# An antibody Fv against a cell-cycle regulation HIT-like protein

Target, the cell-cycle regulation HIT-like protein of Candidatus Kinetoplastibacterium: MNDDCIFCKIIKKDLPAKIVFEDKEFIVFCDKNPIAKLHLLLVTRTHIESLQNISNNDSEWLGRMISIIPKLAIDNGCKDGFRIVSNAGINSGQEVPHLHFHILGGRDLHRKML

Starting Fv (each chain numbered sequentially, with H: for heavy and L: for light; target residues take no prefix): VH: QVQLQQSGPGLVKPSGTLSLTCAVSGASISSKEGWSWVRQSPGRGLEWIGGIFFKGITFYSPSLKSRVTMSVDQPKNQFSLHLTSVTAADTAVYYCARLRTDSSYWGQGTLVTVSS VL: DIQLTQSPSSLSVSVGDRVTITCRASQAIYINLAWYQQKPGKAPKLLLYAADELQSGVPSRFSGSGSGTDFTLTISSLQPEDFATYYCQHANEGFFFGGGTKVEIK

Folding the sequences together gives this model.
Amino acid sequence: MNDDCIFCKIIKKDLPAKIVFEDKEFIVFCDKNPIAKLHLLLVTRTHIESLQNISNNDSEWLGRMISIIPKLAIDNGCKDGFRIVSNAGINSGQEVPHLHFHILGGRDLHRKML
Amino acid sequence: QVQLQQSGPGLVKPSGTLSLTCAVSGASISSKEGWSWVRQSPGRGLEWIGGIFFKGITFYSPSLKSRVTMSVDQPKNQFSLHLTSVTAADTAVYYCARLRTDSSYWGQGTLVTVSS
Amino acid sequence: DIQLTQSPSSLSVSVGDRVTITCRASQAIYINLAWYQQKPGKAPKLLLYAADELQSGVPSRFSGSGSGTDFTLTISSLQPEDFATYYCQHANEGFFFGGGTKVEIK
């Protein structure tokens, strides 16, 4: 836990968030400033700064993390498509140094991101 | 060790305003977040009223939102509850609390009676 | 929004009994459930969080289970100090409690 980390504050209930999913390893909540009709943040409960800090020893829980995404997106109205994004490090524009995936979906999702 | 000490009147007239204050010791309100009010009555059990969170963001219970305000007095290290237009249904023991995922800290409780 | 329904509302039991209290959420709350114990004239005390994690200092006779909508608090062998009211609680943009279960001496 990091007391200065805004996602750690949400995990501890020092900052409210609309929680969509939670287990022992991960928490999913709505982005406060969404850029799409569906904008969820899938966050590790352990404070890990980014994918830059991951090694082969993490493959099992990373697999569990990714496996959550399809059902969440489909259950929240995005069966026809969704986008996942993880910004790793300063050059990607990562603003919160706590490992997370954006889950984005909806008819207004911009198709030309890449 | 965080400790919460409540103060305020125990009797309020109908249509009046219920006002309670919680003094925090063992931590600074400005350095810790998540300061709540909870009430308890025989007919309603424990009911979260609202809280003051990171950057002073307030959240209130939907059932009470139209009548509740909360504030922080940083110099005095206190936070307060104001509930307007009270009726007999607002008679309860009121607690201030810091509620976290894996811990909780509570004031001593204040019985507030709404009676003419 | 999300409502927590506890059952039973009260129990009459003896020291040494196995006690089971249930909490049902109106929507999936996954593991976002805590249990509190409250004795008369006292503030509630956190017992379990994240459905099954014991708070520091809580005796191992207390256990929790459940995920999704159906949750259980179990006291494996009731002790005299366990006569109290028990509340489940979830947090999602606020903190919301069940109606309570009073555990009384038979």
């Amino acid at each position: 836990m990091n007391d200065d980390c805004i996602f750690c504050k949400i995990i501890k209930k020092d900052l409210p968030a609309k929680i969509v999913f939670e287990d022992k390893e991960f928490i999913v909540f709505c982005d406060k400033n969404p850029i799409a009709k569906l904008h969820l943040l899938l966050v590790t409960r352990t404070h890990i700064e980014s994918l830059q800090n991951i090694s082969n020893n993490d493959s099992e829980w990373l697999g569990r993390m990714i496996s959550i995404i399809p059902k969440l997106a489909i259950d929240n109205g995005c069966k026809d498509g969704f986008r996942i994004v993880s910004n790793a490090g300063i050059n990607s524009g990562q603003e919160v140094p706590h490992l997370h995936f954006h889950i984005l979906g909806g008819r207004d999702l911009h198709r030309k991101m890449l | 060790q965080v400790q919460l000490q409540q103060s305020g009147p125990g009797l309020v007239k109908p249509s009046g305003t219920l006002s309670l204050t919680c003094a925090v010791s063992g931590a600074s309100i400005s350095s810790k977040e998540g300061w709540s009010w909870v009430r308890q009555s025989p007919g309603r059990g424990l009911e979260w009223i609202g809280g003051i969170f990171f950057k002073g963001i307030t959240f209130y219970s939907p059932s009470l939102k139209s009548r509740v305000t909360m504030s922080v007095d940083q110099p005095k290290n206190q936070f307060s509850l104001h509930l307007t237009s009270v009726t007999a249904a607002d008679t309860a023991v009121y607690y201030c609390a810091r509620l976290r995922t894996d811990s909780s800290y509570w004031g001593q409780g204040t019985l507030v009676t709404v009676s003419s | 929004d999300i409502q927590l329904t506890q059952s039973p509302s009260s129990l009459s039991v003896s020291v040494g009994d196995r006690v089971t209290i249930t909490c049902r959420a109106s929507q999936a709350i996954y593991i976002n459930l805590a249990w509190y114990q409250q004795k008369p004239g006292k503030a509630p005390k956190l017992l379990l969080y994240a459905a099954d994690e014991l708070q520091s200092g809580v005796p191992s006779r207390f256990s929790g289970s459940g995920s999704g909508t159906d949750f259980t608090l179990t006291i494996s062998s009731l002790q005299p100090e366990d006569f109290a009211t028990y509340y489940c609680q979830h947090a999602n943009e606020g903190f919301f409690f069940g109606g309570g279960t009073k555990v009384e001496i038979k």

All structures and binding changes here come from computer predictions of each variant's interface, not from measurements.

## The CDR3 loops

The first candidate combines L:N92->D and L:F95->Y. L:N92 rests against target K18 and I19 and hydrogen-bonds to the I19 backbone, while L:F95 lies against K13. With this pair, the binder ends up binding far worse in the prediction, so the starting design remains the running best. L:D92 still touches I19 but loses the hydrogen bond and K18, and L:Y95 only grazes K13. Aspartate lacks asparagine's side-chain hydrogen-bond donor, which may matter, but the two substitutions cannot be separated.

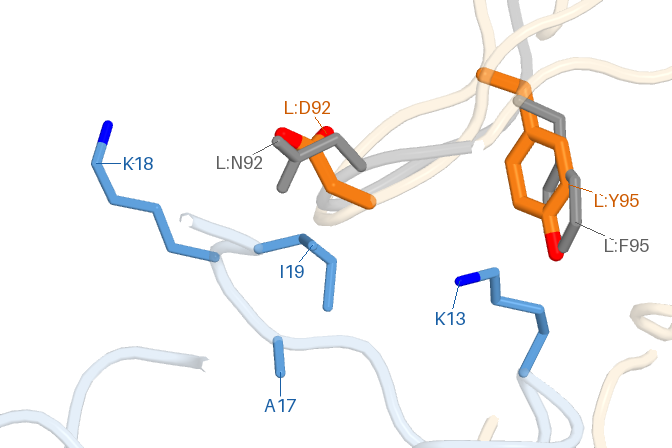
L:N92->D and L:F95->Y with target K13, A17, K18 and I19; old side chains are gray, new ones orange and target residues blue. Only one of the repeated predictions is pictured each time, with dashes for its possible hydrogen bonds; only those that persist from model to model count as bonds in the text.

Next, L:N92->R comes with L:N32->T in CDR1, where the asparagine only brushes target K13, I19 and E22. Against the target, this variant is predicted to perform far worse than the running best. The complex is too uncertain for new contacts to be read. A long, positive arginine may fit poorly beside K18 and I19, though either substitution could be responsible.

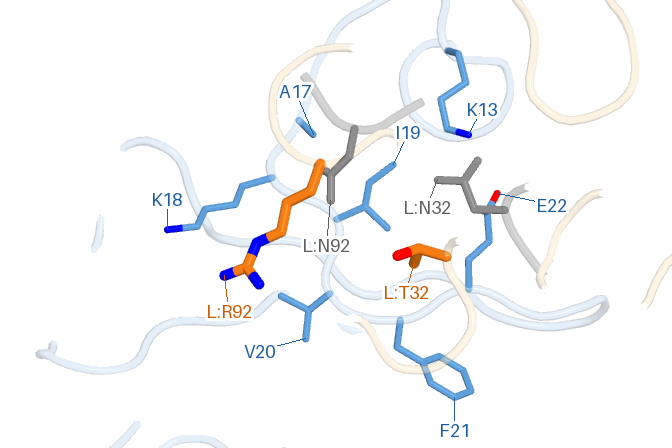
L:N92->R and L:N32->T with target K13 and A17 through E22.

L:N92->G, on its own, removes the side chain that meets target K18 and I19. According to the prediction, it makes the binder far worse at holding the target. Again, no reliable binding arrangement emerges. This candidate isolates the position and suggests that the asparagine's fit and its bond to the I19 backbone help anchor the loop.

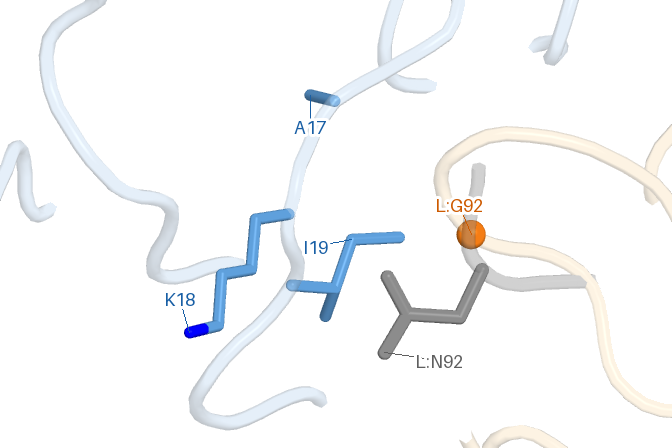
L:N92->G with target A17, K18 and I19.

H:D102->T and L:F95->N together replace a salt-bridge partner of target K12 and the ring lying against K13. This binder should bind less avidly than the running best. Neither new residue keeps a consistent hold on the target. The salt bridges from H:E33 to K9 and H:R98 to D14 also disappear, although H:K32 gains one with D4. Shorter, neutral side chains probably serve the two lysines less well, but their shares of the loss are unknown.

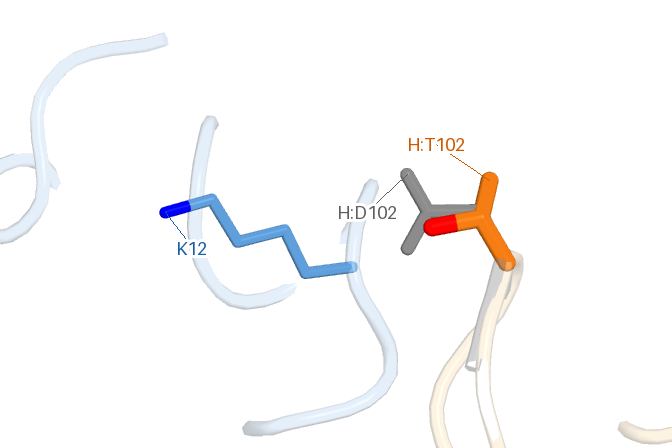
H:D102->T with target K12.

H:R100->I replaces an arginine that forms a salt bridge with target D14 and also presses against K12, bringing two positive charges together. The predicted outcome is a gain of affinity, and this candidate becomes the running best. H:I100 keeps the K12 contact without the charge. Elsewhere, H:K32 gains a salt bridge with D4 and a backbone hydrogen bond to K9, and the H:G34 backbone bonds to D14. H:E33 and H:D102 lose their bridges to K9 and K12, and H:E33 no longer sits close to the like-charged D14. Relief of repulsion plausibly outweighs the lost bridges, since much of a lysine side chain is hydrocarbon that suits a nonpolar neighbor.

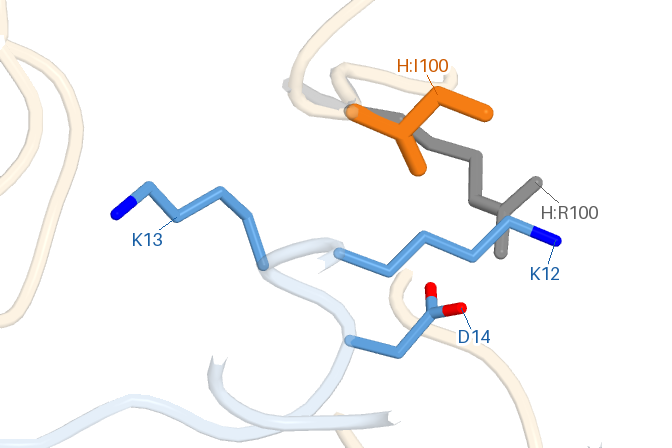
H:R100->I with target K12, K13 and D14.

## Heavy-chain CDR1 and CDR2

H:G34->K adds a long side chain where only the backbone meets the target, through its hydrogen bond to D14. Predicted affinity shows a steep decline from the running best. H:K34 keeps that bond and adds one to the K13 backbone, and H:E33 regains its bridge to K9. However, H:K32 loses its links to D4 and K9, and H:F54 leaves I6. Making room for lysine probably displaces the neighboring loops.

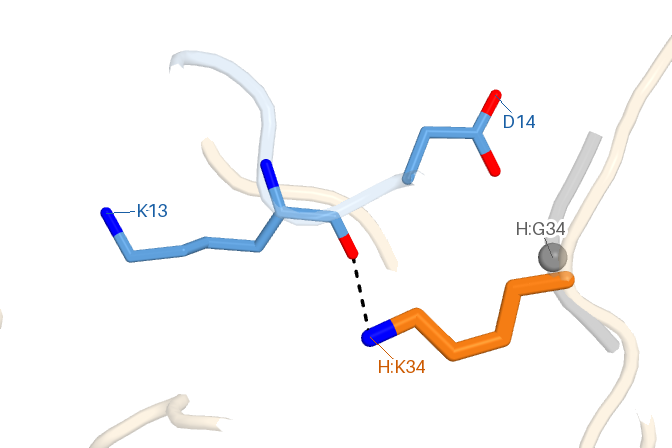
H:G34->K with target K13 and D14.

H:K55->R changes a CDR2 lysine that has no lasting contact with the target. With it, the binder ends up binding better in the prediction, and the substitution joins H:R100->I in the running best. H:R55 only skims target D4 and I6. Meanwhile, H:K32 adds a salt bridge with D3, H:F53 and H:I57 settle against L15, and L:E93 loses a contact with A17. The benefit may be indirect, as the arginine's own contacts explain little.

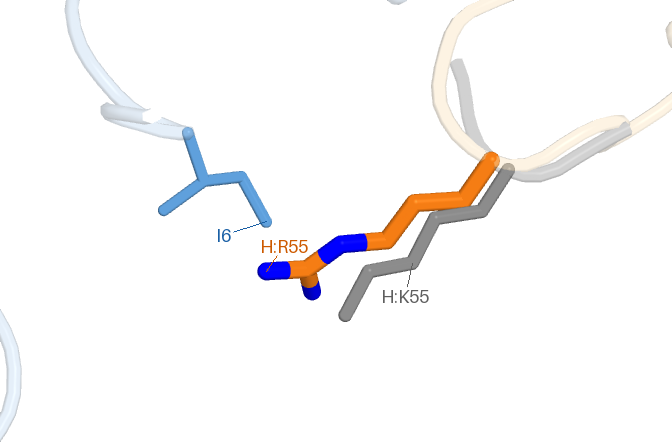
H:K55->R with target I6.

H:F54->I replaces a ring that sits against target I6, K9 and L15, at a position whose backbone bonds to that of D14. This variant is predicted to perform far worse than the running best. H:I54 retains K9 and L15 but loses I6 and the backbone bond. H:I57 also leaves L15, and L:N92 no longer fits snugly against I19. Being hydrophobic is apparently not enough here: the site seems to need an aromatic ring's reach and flat face.

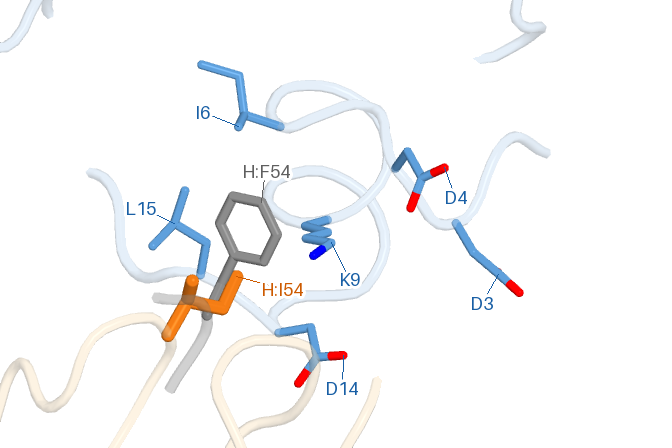
H:F54->I with target D3, D4, I6, K9, D14 and L15.

## Around the target's K13 to P16 loop

L:A91->W puts the largest side chain in place of a methyl group touching target K13. According to the prediction, this makes the binder much worse at holding the target. The tryptophan touches both K13 and P16, but H:K32 loses its links to D3, D4 and K9 and lands near the like-charged K12. H:E33 bridges to K9 but comes close to the negative D14. The bulk likely shifts the target, spoiling contacts across the interface.

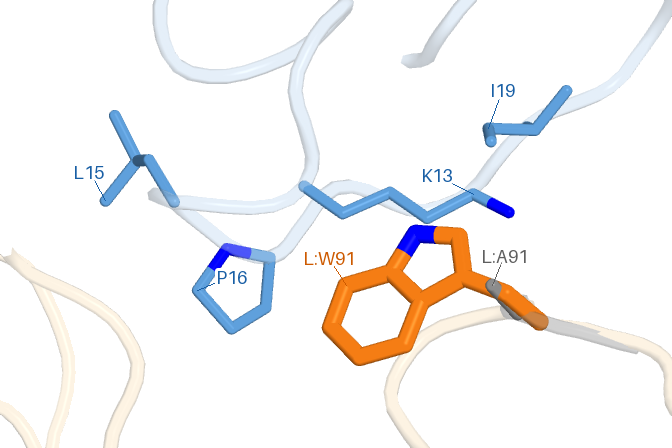
L:A91->W with target K13, L15, P16 and I19.

H:E33->H exchanges a glutamate that now only grazes target D14. The resulting binder should bind about as avidly as the running best, which stays unchanged. H:H33 makes only faint contact with K9 and D14. Neither side chain engages much, which may be why the exchange matters so little.

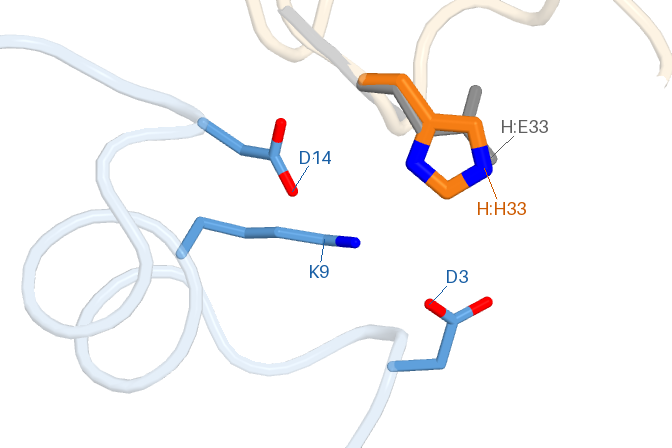
H:E33->H with target D3, K9 and D14.

H:E33->T revisits that light contact with target D14, together with H:R98->H. H:R98 forms a salt bridge with D14 while lying near the positive K12. The predicted outcome is a large loss of affinity. H:T33 hydrogen-bonds to D14 and H:D102 regains its bridge to K12, but H:H98 makes no dependable contact, and H:K32 loses D3, D4 and K9. The missing arginine bridge is a reasonable suspect, since histidine is shorter and mostly neutral, but neither substitution is tested alone.

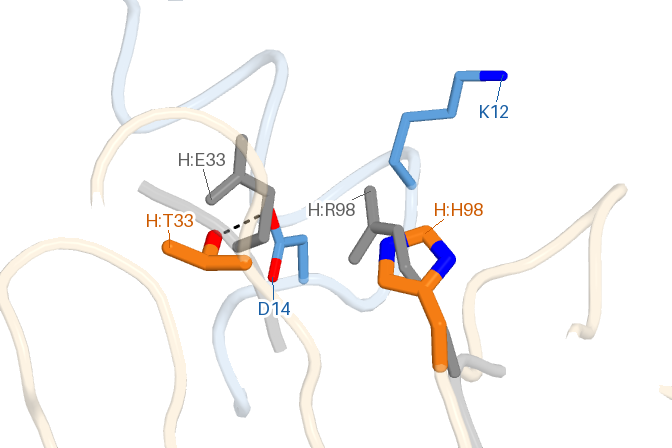
H:R98->H and H:E33->T with target K12 and D14.

H:F59->A removes a CDR2 ring that leans on target P16. Predicted affinity shows no real departure from the running best, and the substitution is not kept. H:A59 scarcely reaches P16. Aromatic rings often pair well with proline, but this one seems to add little, perhaps because H:F53 also covers P16.

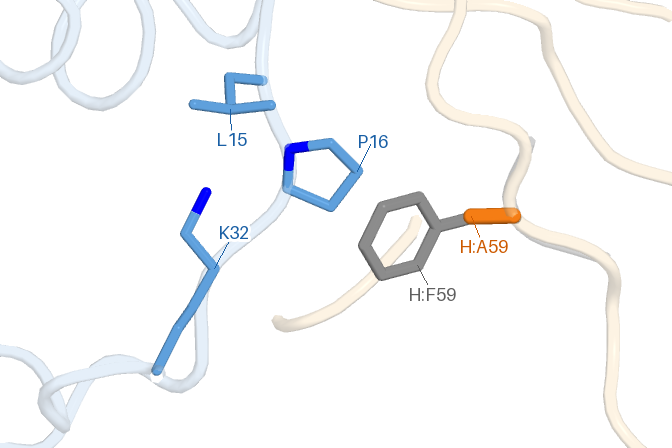
H:F59->A with target L15, P16 and K32.

## The light chain along target A17 to E22

L:Y30->G removes a CDR1 tyrosine that lies along the target strand at V20, F21 and E22 and hydrogen-bonds to the V20 backbone. The binder ends up binding worse in the prediction. L:G30 retains only a glancing contact with E22. L:I31 gains a backbone bond to E22, but H:F53 and H:I57 lose L15, and H:K32 loses D3. Tyrosine probably suits this strand because it offers both a broad surface and a hydrogen-bonding group.

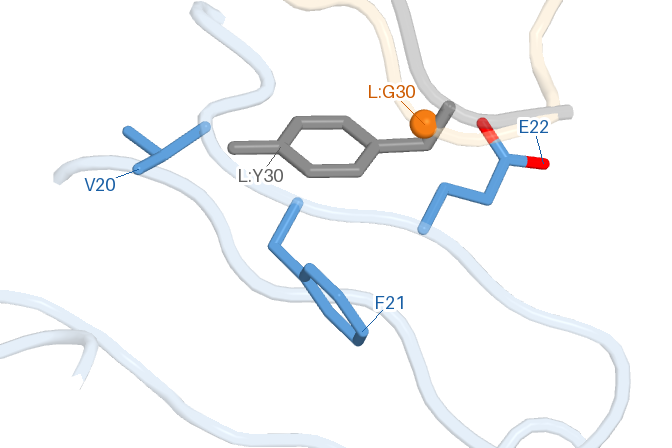
L:Y30->G with target V20, F21 and E22.

L:E93->I replaces a glutamate that rests against target K18 while its backbone bonds to that of A17. This variant is predicted to perform far worse than the running best. L:I93 touches A17 and K18, but the backbone bond is gone. L:N32 gains a hydrogen bond to E22, and H:I57 loses L15. The branched isoleucine may disturb the backbone pairing, and it also removes a negative charge beside a lysine.

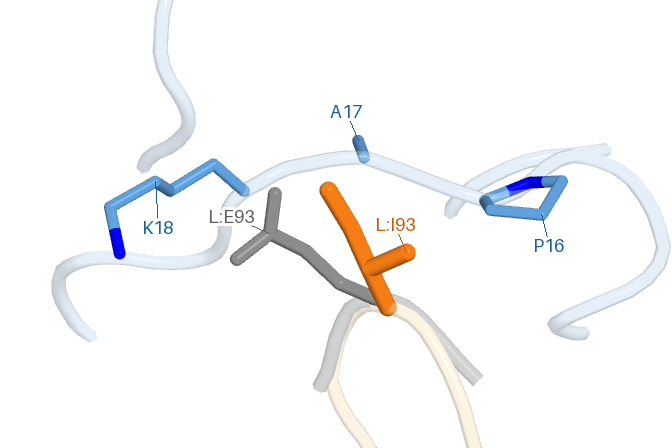
L:E93->I with target P16, A17 and K18.

L:N92->Y places an aromatic ring where the asparagine touches target I19 and bonds to its backbone. According to the prediction, the binder becomes far worse at holding the target. No trustworthy placement is found, so new contacts are unknown. Smaller, larger and charged replacements have all accompanied large losses, suggesting that the site needs both asparagine's size and its amide.

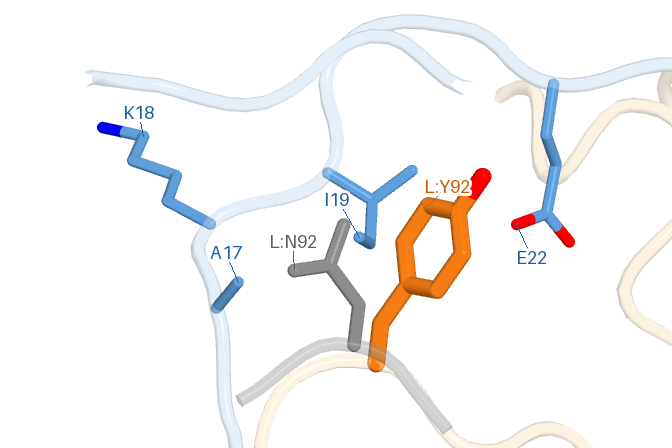
L:N92->Y with target A17, K18, I19 and E22.

## The heavy chain beside target I6 to K13

H:E33->H returns, at the position that grazes target D14, paired with H:T101->L. H:T101 lies against K12 and hydrogen-bonds to the backbone of I11 and K12, partly through its own backbone. This binder should bind more avidly than the running best, and it takes over with both substitutions. H:L101 gives up the threonine's side-chain bonds, keeps the backbone pairing with K12, and lies against both K12 and K13. H:H33 only brushes D3 and D14. H:I100 now meets D14, while H:K32 loses D3, and H:F54 loses L15 and its bond to D14. Since H:E33->H alone made little difference, the leucine probably supplies the gain by covering the hydrocarbon stems of two lysines.

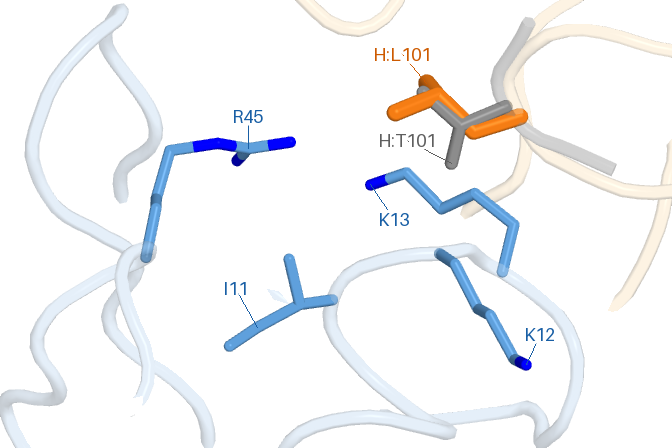
H:T101->L with target I11, K12, K13 and R45.

H:F54->Y adds a hydroxyl to the ring now resting against target I6 and K9. The predicted outcome is essentially no change in affinity, so the running best stands. H:Y54 keeps both contacts, and H:H33 gains a hydrogen bond to D14. Together with the isoleucine result, this suggests that the ring matters and the hydroxyl is merely tolerated.

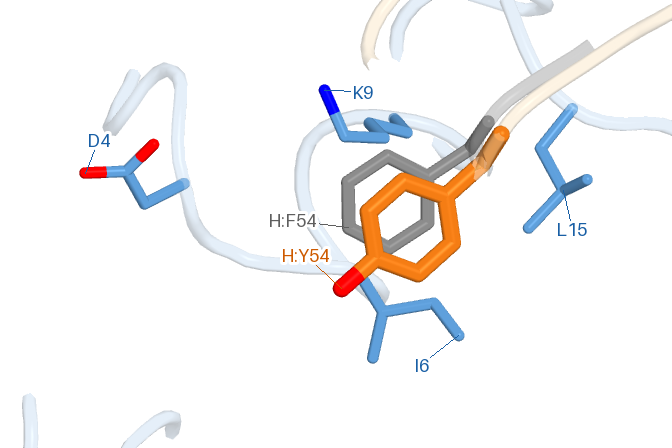
H:F54->Y with target D4, I6, K9 and L15.

## The whole interface

The best design overall carries H:E33->H, H:K55->R, H:R100->I and H:T101->L. It is predicted to bind far better than the starting design, and its interface is modelled with confidence.

Its sequence: VH: QVQLQQSGPGLVKPSGTLSLTCAVSGASISSKHGWSWVRQSPGRGLEWIGGIFFRGITFYSPSLKSRVTMSVDQPKNQFSLHLTSVTAADTAVYYCARLILDSSYWGQGTLVTVSS VL: DIQLTQSPSSLSVSVGDRVTITCRASQAIYINLAWYQQKPGKAPKLLLYAADELQSGVPSRFSGSGSGTDFTLTISSLQPEDFATYYCQHANEGFFFGGGTKVEIK

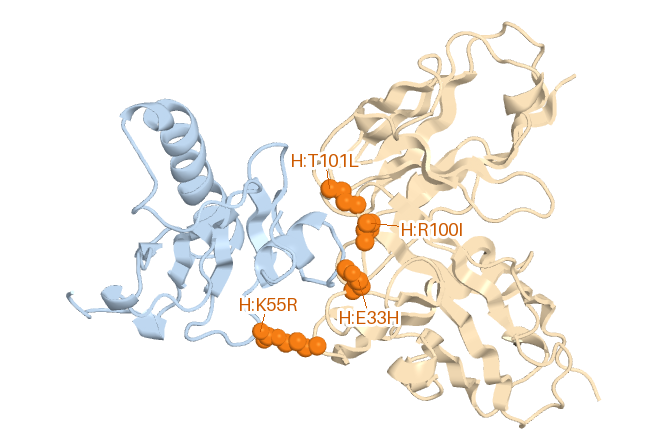
The whole final complex, with the target pale blue, the binder pale orange and side chains that differ from the start as orange spheres.

On the light chain, the predictions favor asparagine at L:92 for the backbone of target I19, glutamate at L:93 beside A17 and K18, and tyrosine at L:30 along V20 to E22. Target K13 is best met by a small residue at L:91 and, on evidence from paired substitutions only, phenylalanine at L:95. L:I31 against E22 to K24 and the salt bridges from L:D52 and L:E53 to K24 persist but are untested.

On the heavy chain, they favor nonpolar side chains at H:100 and H:101 around target K12 to D14, an aromatic ring at H:54 against I6 and K9, glycine at H:34, and arginine at H:55. H:R98 is probably worth keeping for its bridge to D14, and H:K32 loses its hold on D4 and K9 in several of the poorest candidates. H:33 accepts glutamate or histidine, and H:59 can do without its ring.

The predictions argue against replacing L:N92, adding bulk at H:34 or L:91, removing the rings at L:30 and H:54, and pressing a positive charge against K12 from H:100. A new local contact seems to help only when the rest of the interface can stay well seated.